# Fitting a nanobody to an OsmC family peroxiredoxin

An arginine sits on a loop just beyond a helix of our target, an OsmC family peroxiredoxin from Myxococcota, offering a binder its positive charge. The helix mixes hydrophobic and basic side chains, and a nearby strand offers backbone hydrogen bonds.

Target sequence: MRPMELLLTSLAGCAAMDVVHILRKQREPLEDLRIEAEGDRKDATPAPFTRVHLRFVATGAVNPGKLERAVRLAVEKYCSVGSSLDPAIEVTHEAIREP

Starting nanobody: QVQLQESGGGLVQAGGSLRLSCAASGNISGILAMGWYRQAPGKEREFVAGIYIGGRTDYADSVKGRFTISRDNAKNTVYLQMNSLKPEDTAVYYCAVFILRRGRIIEVKQYWGQGTQVTVSS

Modelled complex:
Amino acid sequence: MRPMELLLTSLAGCAAMDVVHILRKQREPLEDLRIEAEGDRKDATPAPFTRVHLRFVATGAVNPGKLERAVRLAVEKYCSVGSSLDPAIEVTHEAIREP
Amino acid sequence: QVQLQESGGGLVQAGGSLRLSCAASGNISGILAMGWYRQAPGKEREFVAGIYIGGRTDYADSVKGRFTISRDNAKNTVYLQMNSLKPEDTAVYYCAVFILRRGRIIEVKQYWGQGTQVTVSS
């Protein structure tokens, strides 16, 4: 696995832990969660990330609004990996509940 | 494959105690959270207690002060000490775990045990 892929995986894993914790505290019936991470890199040397997008897909009768808020809190506030990144990197997220 | 083996249920008089255990085995790298749920006949399954990576615990209001959740990380086992049991605690108790898996994407999956009956007689 390439080093920049490991960075994306670390970010996704960190955020996943926080989302599970938040939803459990809220008594939301999460069944499964998957996170797809994509990143754009600067066309230069070195080529750091300029943008990262995290797509969270949850199953279970989770309230869509609470899912979206849990994802926002996990990505924007609580994730130590995310907070360790250059703040110039645009990190975006979306939350999808599948039936 | 993940397997959860619950034990410790049974029949007890009101005011008594029971200790439930749930041992996780199989492909269990990445346990994020373990916990207990219960379901009484004709009712929805409800959260009882949880323990998270890092050691934080959480309890349903109806069991606070009476139930204690703990974990033995070396054995991947979660325990529920149930004291001062009441007839309304009668239910099937289910162990649940969240496991993080790495592959092409990050996945968190929830696994359930078979359940163990707890019956509290008045």
């Amino acid at each position: 696995m390439r080093p920049m892929e490991l960075l994306l995986t670390s970010l996704a894993g960190c955020a996943a832990m926080d989302v599970v914790h938040i939803l459990r505290k809220q008594r939301e019936p999460l069944e499964d969660l998957r996170i797809e991470a994509e990143g754009d890199r600067k066309d230069a040397t070195p080529a750091p990330f300029t943008r990262v997008h995290l797509r969270f897909v949850a199953t279970g009768a989770v309230n869509p609004g609470k899912l979206e808020r849990a994802v926002r809190l996990a990505v924007e506030k609580y994730c130590s990996v995310g907070s360790s990144l250059d703040p110039a990197i645009e990190v975006t997220h979306e939350a999808i509940r599948e039936p | 494959q993940v397997q959860l083996q619950e034990s410790g249920g049974g029949l007890v008089q009101a005011g008594g105690s029971l200790r439930l255990s749930c041992a996780a085995s199989g492909n269990i790298s990445g346990i994020l959270a373990m916990g207990w749920y219960r379901q009484a006949p004709g009712k929805e399954r409800e959260f009882v207690a949880g323990i998270y990576i890092g050691g934080r615990t959480d309890y349903a209001d109806s069991v606070k002060g009476r139930f204690t959740i703990s974990r033995d990380n070396a054995k991947n086992t979660v325990y529920l000490q149930m004291n001062s049991l009441k007839p309304e605690d009668t239910a099937v108790y289910y162990c649940a775990v969240f496991i993080l898996r790495r592959g092409r994407i990050i996945e968190v999956k929830q696994y359930w045990g078979q359940g163990t009956q707890v019956t509290v007689s008045s």

That arginine, target Arg27, forms a salt bridge with Asp58 in the binder's CDR2 loop. The binder's CDR3 covers part of the helix and pairs with the strand. Every structure and outcome here is a computed view of the interface, not a laboratory measurement.

Each mutant is built on the best binder so far, called the template.

## 1. Ile51Arg + Asp58Leu

Does Ile51Arg + Asp58Leu make this binder stickier to the target?

Result: No, it is predicted to be far less sticky. Binder Ile51 has no consistent contact to lose, but leucine cannot replace Asp58's salt bridge to target Arg27. No reliable binding mode emerges, and either CDR2 mutation could be responsible.

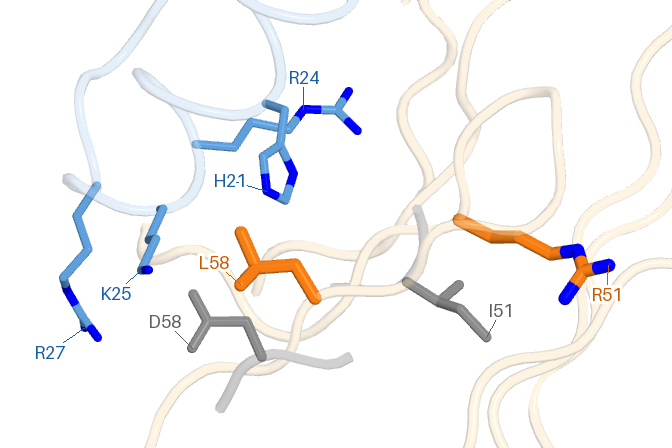
Asp58Leu and Ile51Arg near target His21, Arg24, Lys25 and Arg27, with old side chains gray, new ones orange and target residues blue. These views use one predicted model apiece and draw its polar contacts as dashes; a bond that most other predictions lack is treated as absent in the text.

## 2. Ile53Phe + Ile105Phe

Suppose Ile53Phe + Ile105Phe were present. Would the nanobody become a poorer binder?

Result: Yes, a poorer one is predicted. In the template, Ile53 rests on target Met17, and Ile105 on target Arg34 and Glu36. Rings may be too bulky at either spot, though the mutant's placement is uncertain.

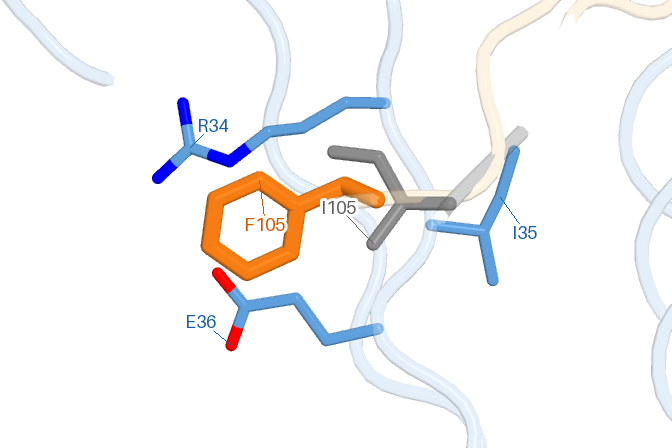
Ile105Phe beside target Arg34, Ile35 and Glu36.

## 3. Ile53Asn + Asp58Thr

Does binding survive Ile53Asn + Asp58Thr intact?

Result: No, predicted binding weakens sharply, with no dependable pose. Target Met17's hydrophobic partner turns polar, and target Arg27's acidic partner turns neutral. Both changes plausibly hurt.

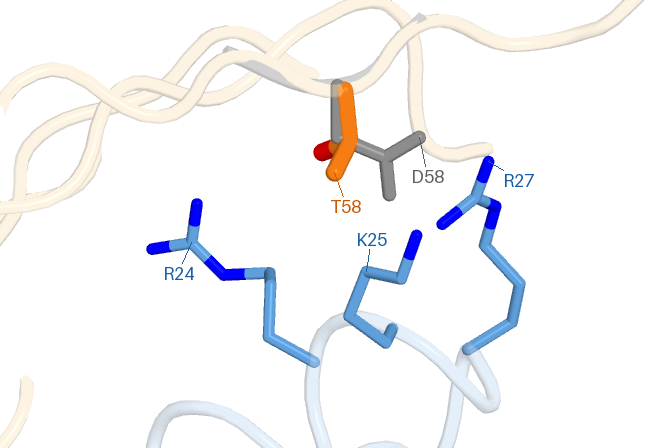
Asp58Thr, overlaid on the template's pose, with target Arg24, Lys25 and Arg27.

## 4. Tyr52Phe

How does Tyr52Phe compare with the template in affinity?

Result: It is predicted to outperform the template, and replaces it. Without its hydroxyl, this CDR2 ring still meets target His21 and Arg24 and adds Val20, suggesting that the helix prefers a nonpolar partner here. The gain comes although binder Gln110 loses its hydrogen bond to the backbone of target Leu30.

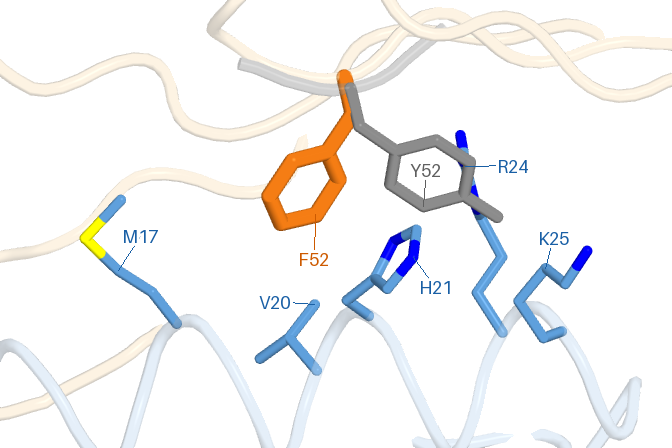
Tyr52Phe with target Met17, Val20, His21, Arg24 and Lys25.

## 5. Phe98Asn

Which direction does affinity move with Phe98Asn?

Result: Steeply downward, in the prediction. Phe98 in CDR3 covers target Val20 and Leu30. Small, polar asparagine probably cannot fill that hydrophobic patch, and the mutant finds no convincing fit.

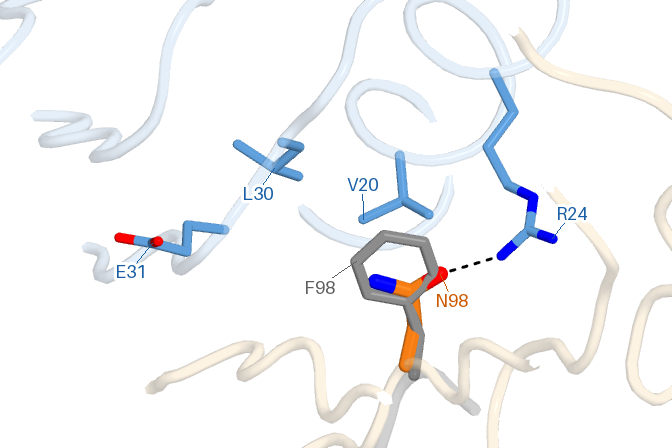
Phe98Asn near target Val20, Arg24, Leu30 and Glu31.

## 6. Leu32Met + Ile106Gln

Does Leu32Met + Ile106Gln reduce the binder's affinity?

Result: Yes, computed affinity decreases. In CDR1, methionine keeps target Met17 but loses Val20. In CDR3, glutamine keeps target Thr9 and the backbone bond to Ile35, but no longer nestles against target Ala12, Gly13 or Ile35, perhaps being too polar. The binder shifts, and its Glu46 replaces Asp58 as the salt-bridge partner of target Arg27.

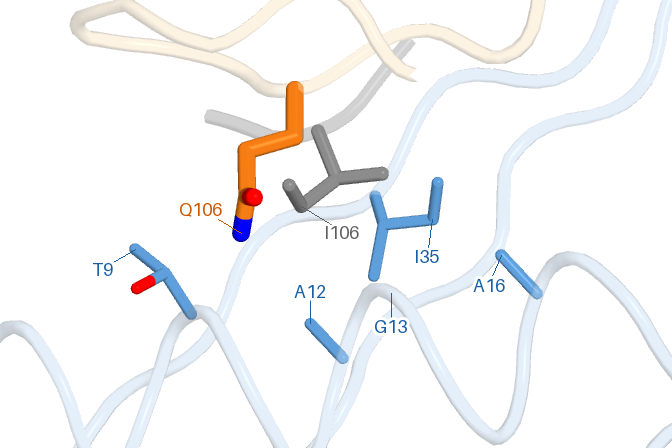
Ile106Gln with target Thr9, Ala12, Gly13, Ala16 and Ile35.

## 7. Gln110Tyr

Does Gln110Tyr make this binder stickier?

Result: No, it is modelled as much less sticky. Gln110 in CDR3 hydrogen-bonds through its backbone to target Glu31 and Asp32. A bulky ring might disturb that pairing, but there is no trustworthy pose to check.

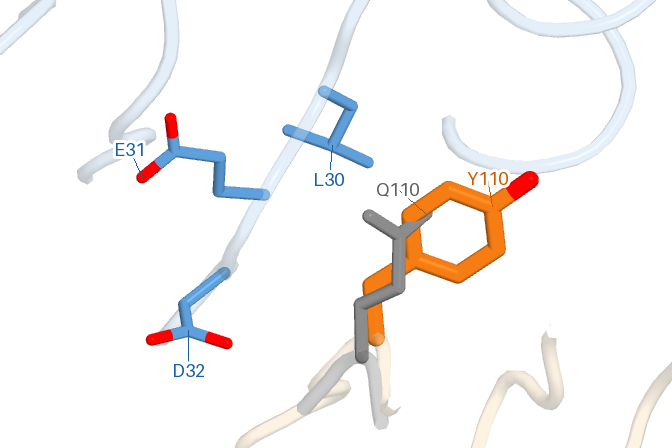
Gln110Tyr, overlaid on the template's pose, with target Leu30, Glu31 and Asp32.

## 8. Phe52Leu + Asp58Glu

Suppose the nanobody carried Phe52Leu + Asp58Glu. Would it be a poorer binder?

Result: Yes, a far poorer one is expected, with no settled placement. Leucine removes the ring lying against target Val20, His21 and Arg24. Glutamate keeps the charge facing target Arg27 but is one carbon longer. Either change of shape could matter.

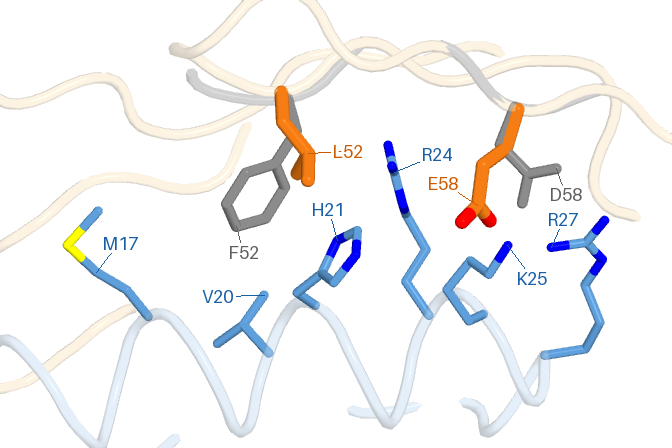
Phe52Leu and Asp58Glu, overlaid on the template's pose, with target Met17, Val20, His21, Arg24, Lys25 and Arg27.

## 9. Asp58Tyr

Does binding come through Asp58Tyr intact?

Result: No, modelled binding weakens greatly, and the pose becomes uncertain. This mutant isolates binder position 58. A large neutral ring cannot form the salt bridge to target Arg27, and it may also crowd the site.

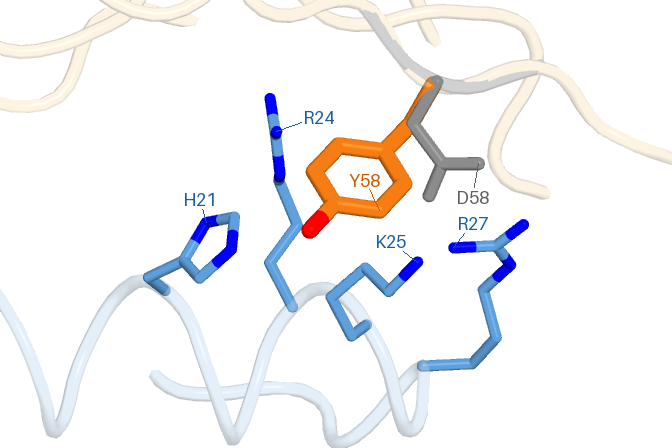
Asp58Tyr, overlaid on the template's pose, with target His21, Arg24, Lys25 and Arg27.

## 10. Phe52Ile + Tyr59Phe

How does Phe52Ile + Tyr59Phe measure up to the template?

Result: Its predicted affinity falls short. The binder docks differently, with Ile52 meeting target Met17 instead of Val20, His21 and Arg24. Binder residue 59 loses its backbone hydrogen bond to target Arg27. Since phenylalanine has the same backbone, that loss probably reflects the new pose.

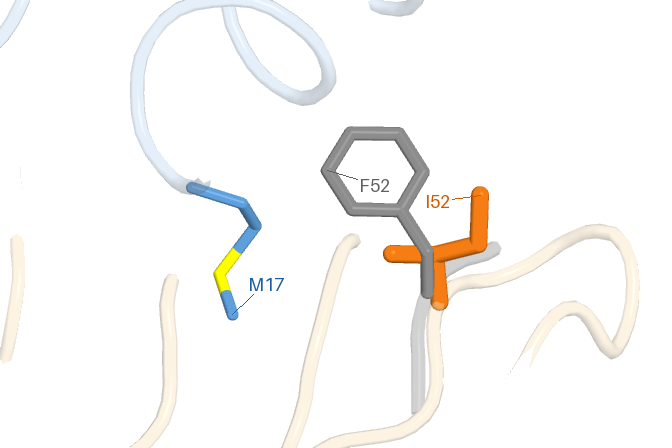
Phe52Ile near target Met17, with the template overlaid on the new pose.

## 11. Gly50Arg + Ile51Tyr

Which way does affinity go with Gly50Arg + Ile51Tyr?

Result: Far downward, by prediction, without a clear binding mode. Both original CDR2 residues only graze target Arg24. Larger side chains may not fit, and a new arginine could repel the target's.

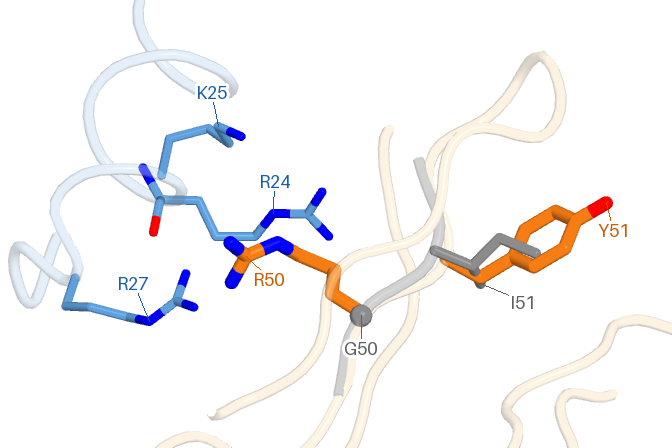
Gly50Arg and Ile51Tyr, overlaid on the template's pose, with target Arg24, Lys25 and Arg27.

## 12. Phe98Tyr + Glu107Thr

Does Phe98Tyr + Glu107Thr reduce affinity?

Result: No, predicted affinity increases, and both mutations join the template. Tyrosine preserves the ring's contacts with target Val20 and Leu30 while adding a hydrogen bond to that leucine's backbone. Threonine leans on target Arg34, as glutamate does. The new bond is a plausible cause, but neither mutation is tested alone.

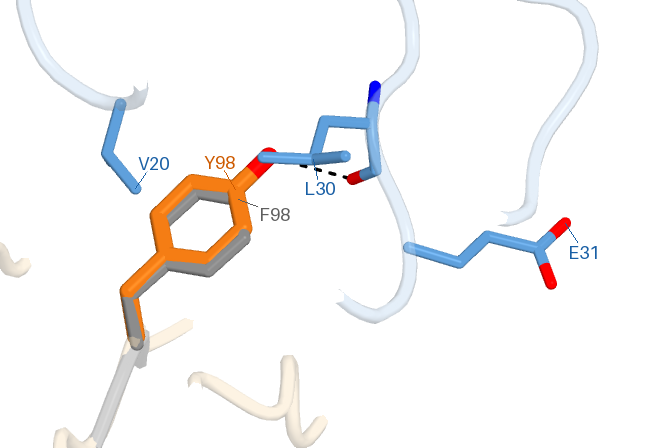
Phe98Tyr with target Val20, Leu30 and Glu31.

## 13. Phe52Tyr

Does Phe52Tyr make this template stickier?

Result: No, it is computed to be less sticky. With its hydroxyl restored, the ring trades target Val20 for Arg24, and binder Leu32 also leaves that valine. A new salt bridge from binder Asp58 to target Lys25 apparently does not compensate. This agrees with mutant 4.

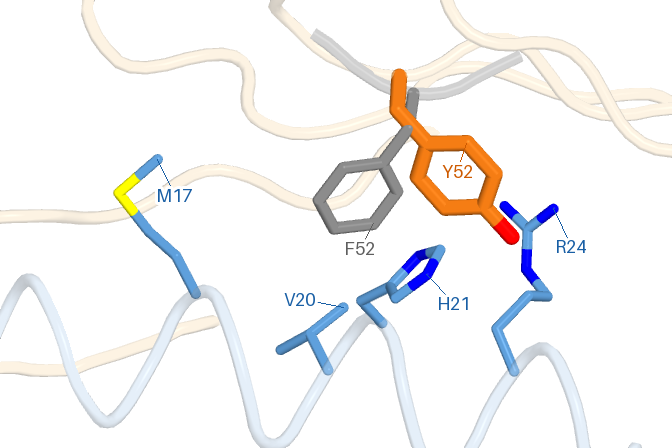
Phe52Tyr beside target Met17, Val20, His21 and Arg24.

## 14. Asp58Ser + Leu100Val

Suppose Asp58Ser + Leu100Val were present. Would binding be poorer?

Result: Yes, predicted binding is far poorer, with no reliable pose. Binder Leu100 only brushes target Gly13, Ala16 and Met17. Suspicion therefore falls on serine's inability to form the salt bridge with target Arg27, although valine may contribute.

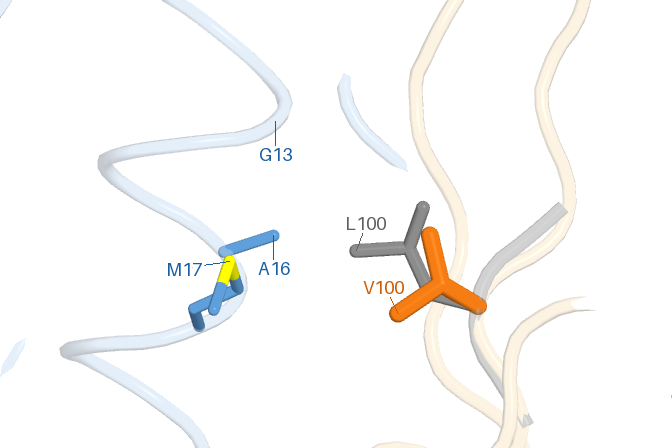
Leu100Val, overlaid on the template's pose, with target Gly13, Ala16 and Met17.

## 15. Ala33Asp + Arg56Ser

Does binding survive Ala33Asp + Arg56Ser intact?

Result: Yes, and it is predicted to improve, so both mutations are kept. In CDR1, alanine scarcely reaches target Arg24, whereas aspartate forms a salt bridge with it. In CDR2, serine gives up most of arginine's contact with target His21 but removes a positive charge near a basic surface. Both may improve the charge match.

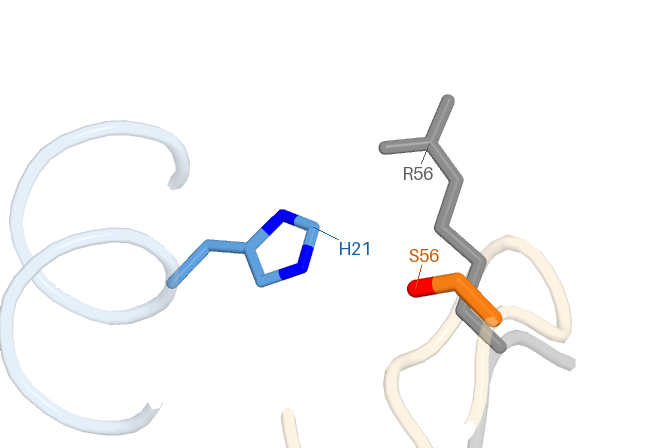
Arg56Ser beside target His21.

## 16. Ile105Leu + Gln110Leu

How does Ile105Leu + Gln110Leu compare with the template?

Result: Its predicted affinity matches closely, and the template stays. Binder Leu105 keeps target Glu36 but loses Arg34. Binder Leu110 retains both the packing and the backbone bond with target Glu31. Backbone pairing here seems to tolerate some side chains, though not tyrosine.

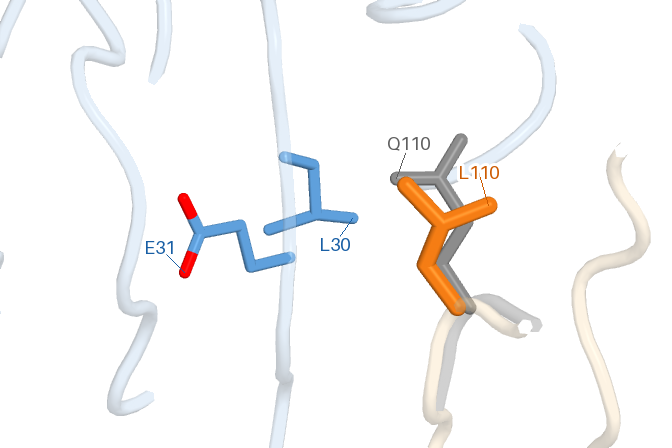
Gln110Leu with target Leu30 and Glu31.

## 17. Ile51Gln + Gly103Ile

Which direction does affinity take with Ile51Gln + Gly103Ile?

Result: Sharply downward, as modelled, leaving the pose unresolved. Binder Ile51 and Gly103 only skim target Arg24 and Met1, respectively, so contacts explain little. The isoleucine may support the fold, or the glycine may let CDR3 turn.

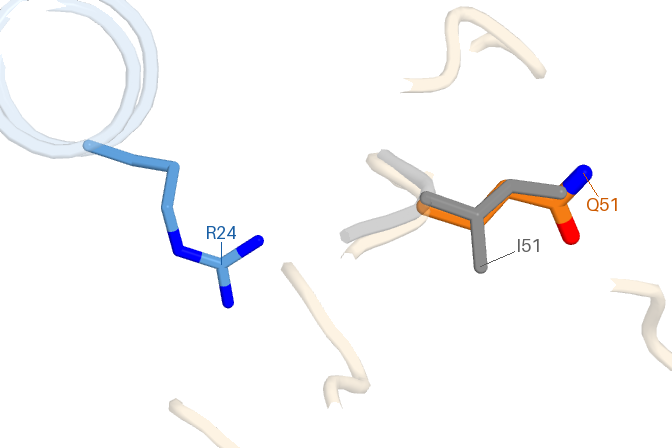
Ile51Gln near target Arg24.

## 18. Asp58Asn

Does Asp58Asn reduce affinity?

Result: Yes, predicted affinity decreases. Asparagine rests against target Arg24, and the salt bridge to target Arg27 is gone. Because the side chain hardly changes size, this is the clearest sign that its charge matters.

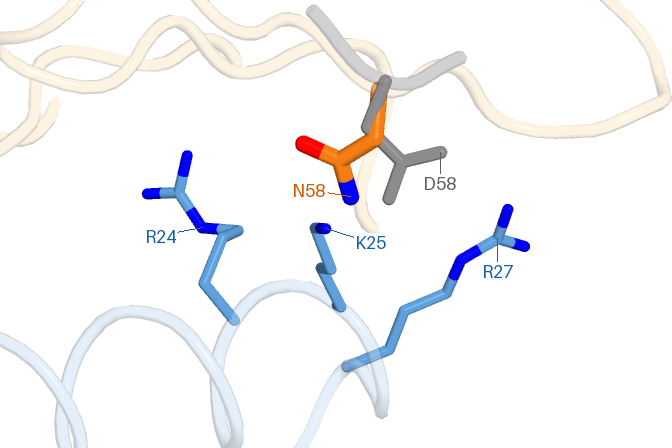
Asp58Asn with target Arg24, Lys25 and Arg27.

## 19. Leu32Val + Leu100Ile

Does Leu32Val + Leu100Ile make this binder stickier?

Result: No, it is predicted to be about equally sticky, and is not adopted. Valine keeps target Met17 but loses Val20, while isoleucine still covers target Gly13. Binder Ile105 also slips off target Arg34. These small packing losses seem tolerable.

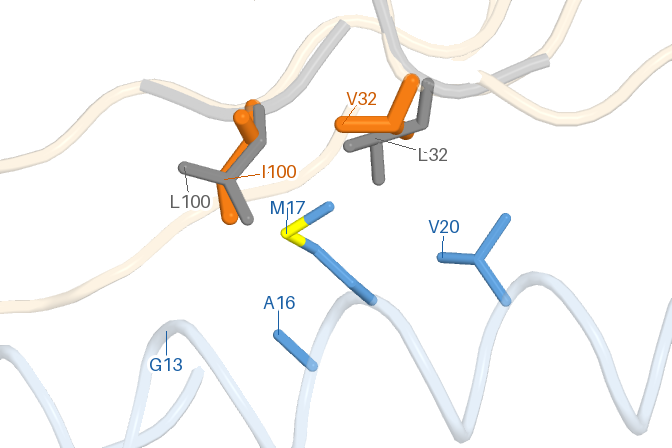
Leu100Ile and Leu32Val with target Gly13, Ala16, Met17 and Val20.

## What this target wants

The best design is mutant 15, predicted to bind far better than the start, with a confidently modelled interface. It carries Ala33Asp + Tyr52Phe + Arg56Ser + Phe98Tyr + Glu107Thr.

Final sequence: QVQLQESGGGLVQAGGSLRLSCAASGNISGILDMGWYRQAPGKEREFVAGIFIGGSTDYADSVKGRFTISRDNAKNTVYLQMNSLKPEDTAVYYCAVYILRRGRIITVKQYWGQGTQVTVSS

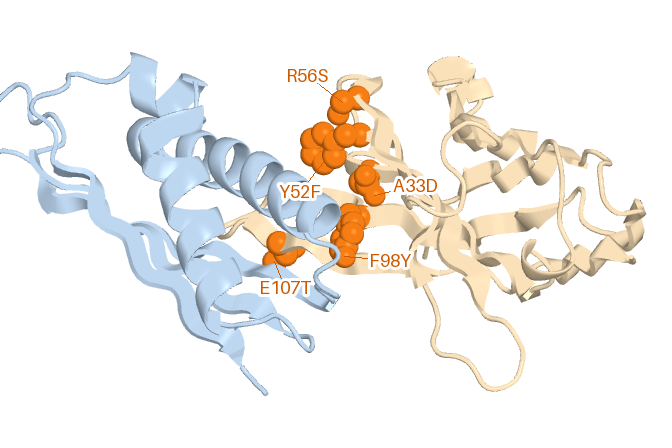
The final complex, with the target pale blue, the binder pale orange and side chains that differ from the start as orange spheres.

The predictions favor acidic partners for the target's arginines: binder Asp58 for target Arg27 and, on less direct evidence, binder Asp33 for target Arg24.

They also favor two aromatic rings. At binder position 52, phenylalanine is preferred to tyrosine, and in the final complex it lies against target Met17 and His21. At binder position 98, the best design has a tyrosine that covers target Val20 and Leu30 and hydrogen-bonds to the latter's backbone.

Along the strand, binder Ile106, Val108 and Gln110 pair backbone to backbone with target Ile35, Leu33 and Glu31, and the first two also set hydrophobic side chains against the helix. Binder positions 32, 100 and 105 appear to accept similar aliphatic residues.

The predictions argue against replacing binder Asp58, putting a small polar residue at 98, or putting tyrosine at 110. Judging only from paired mutations, they also discourage removing the ring at 52, making 106 polar, or disturbing binder Gly50, Ile51, Ile53 and Gly103.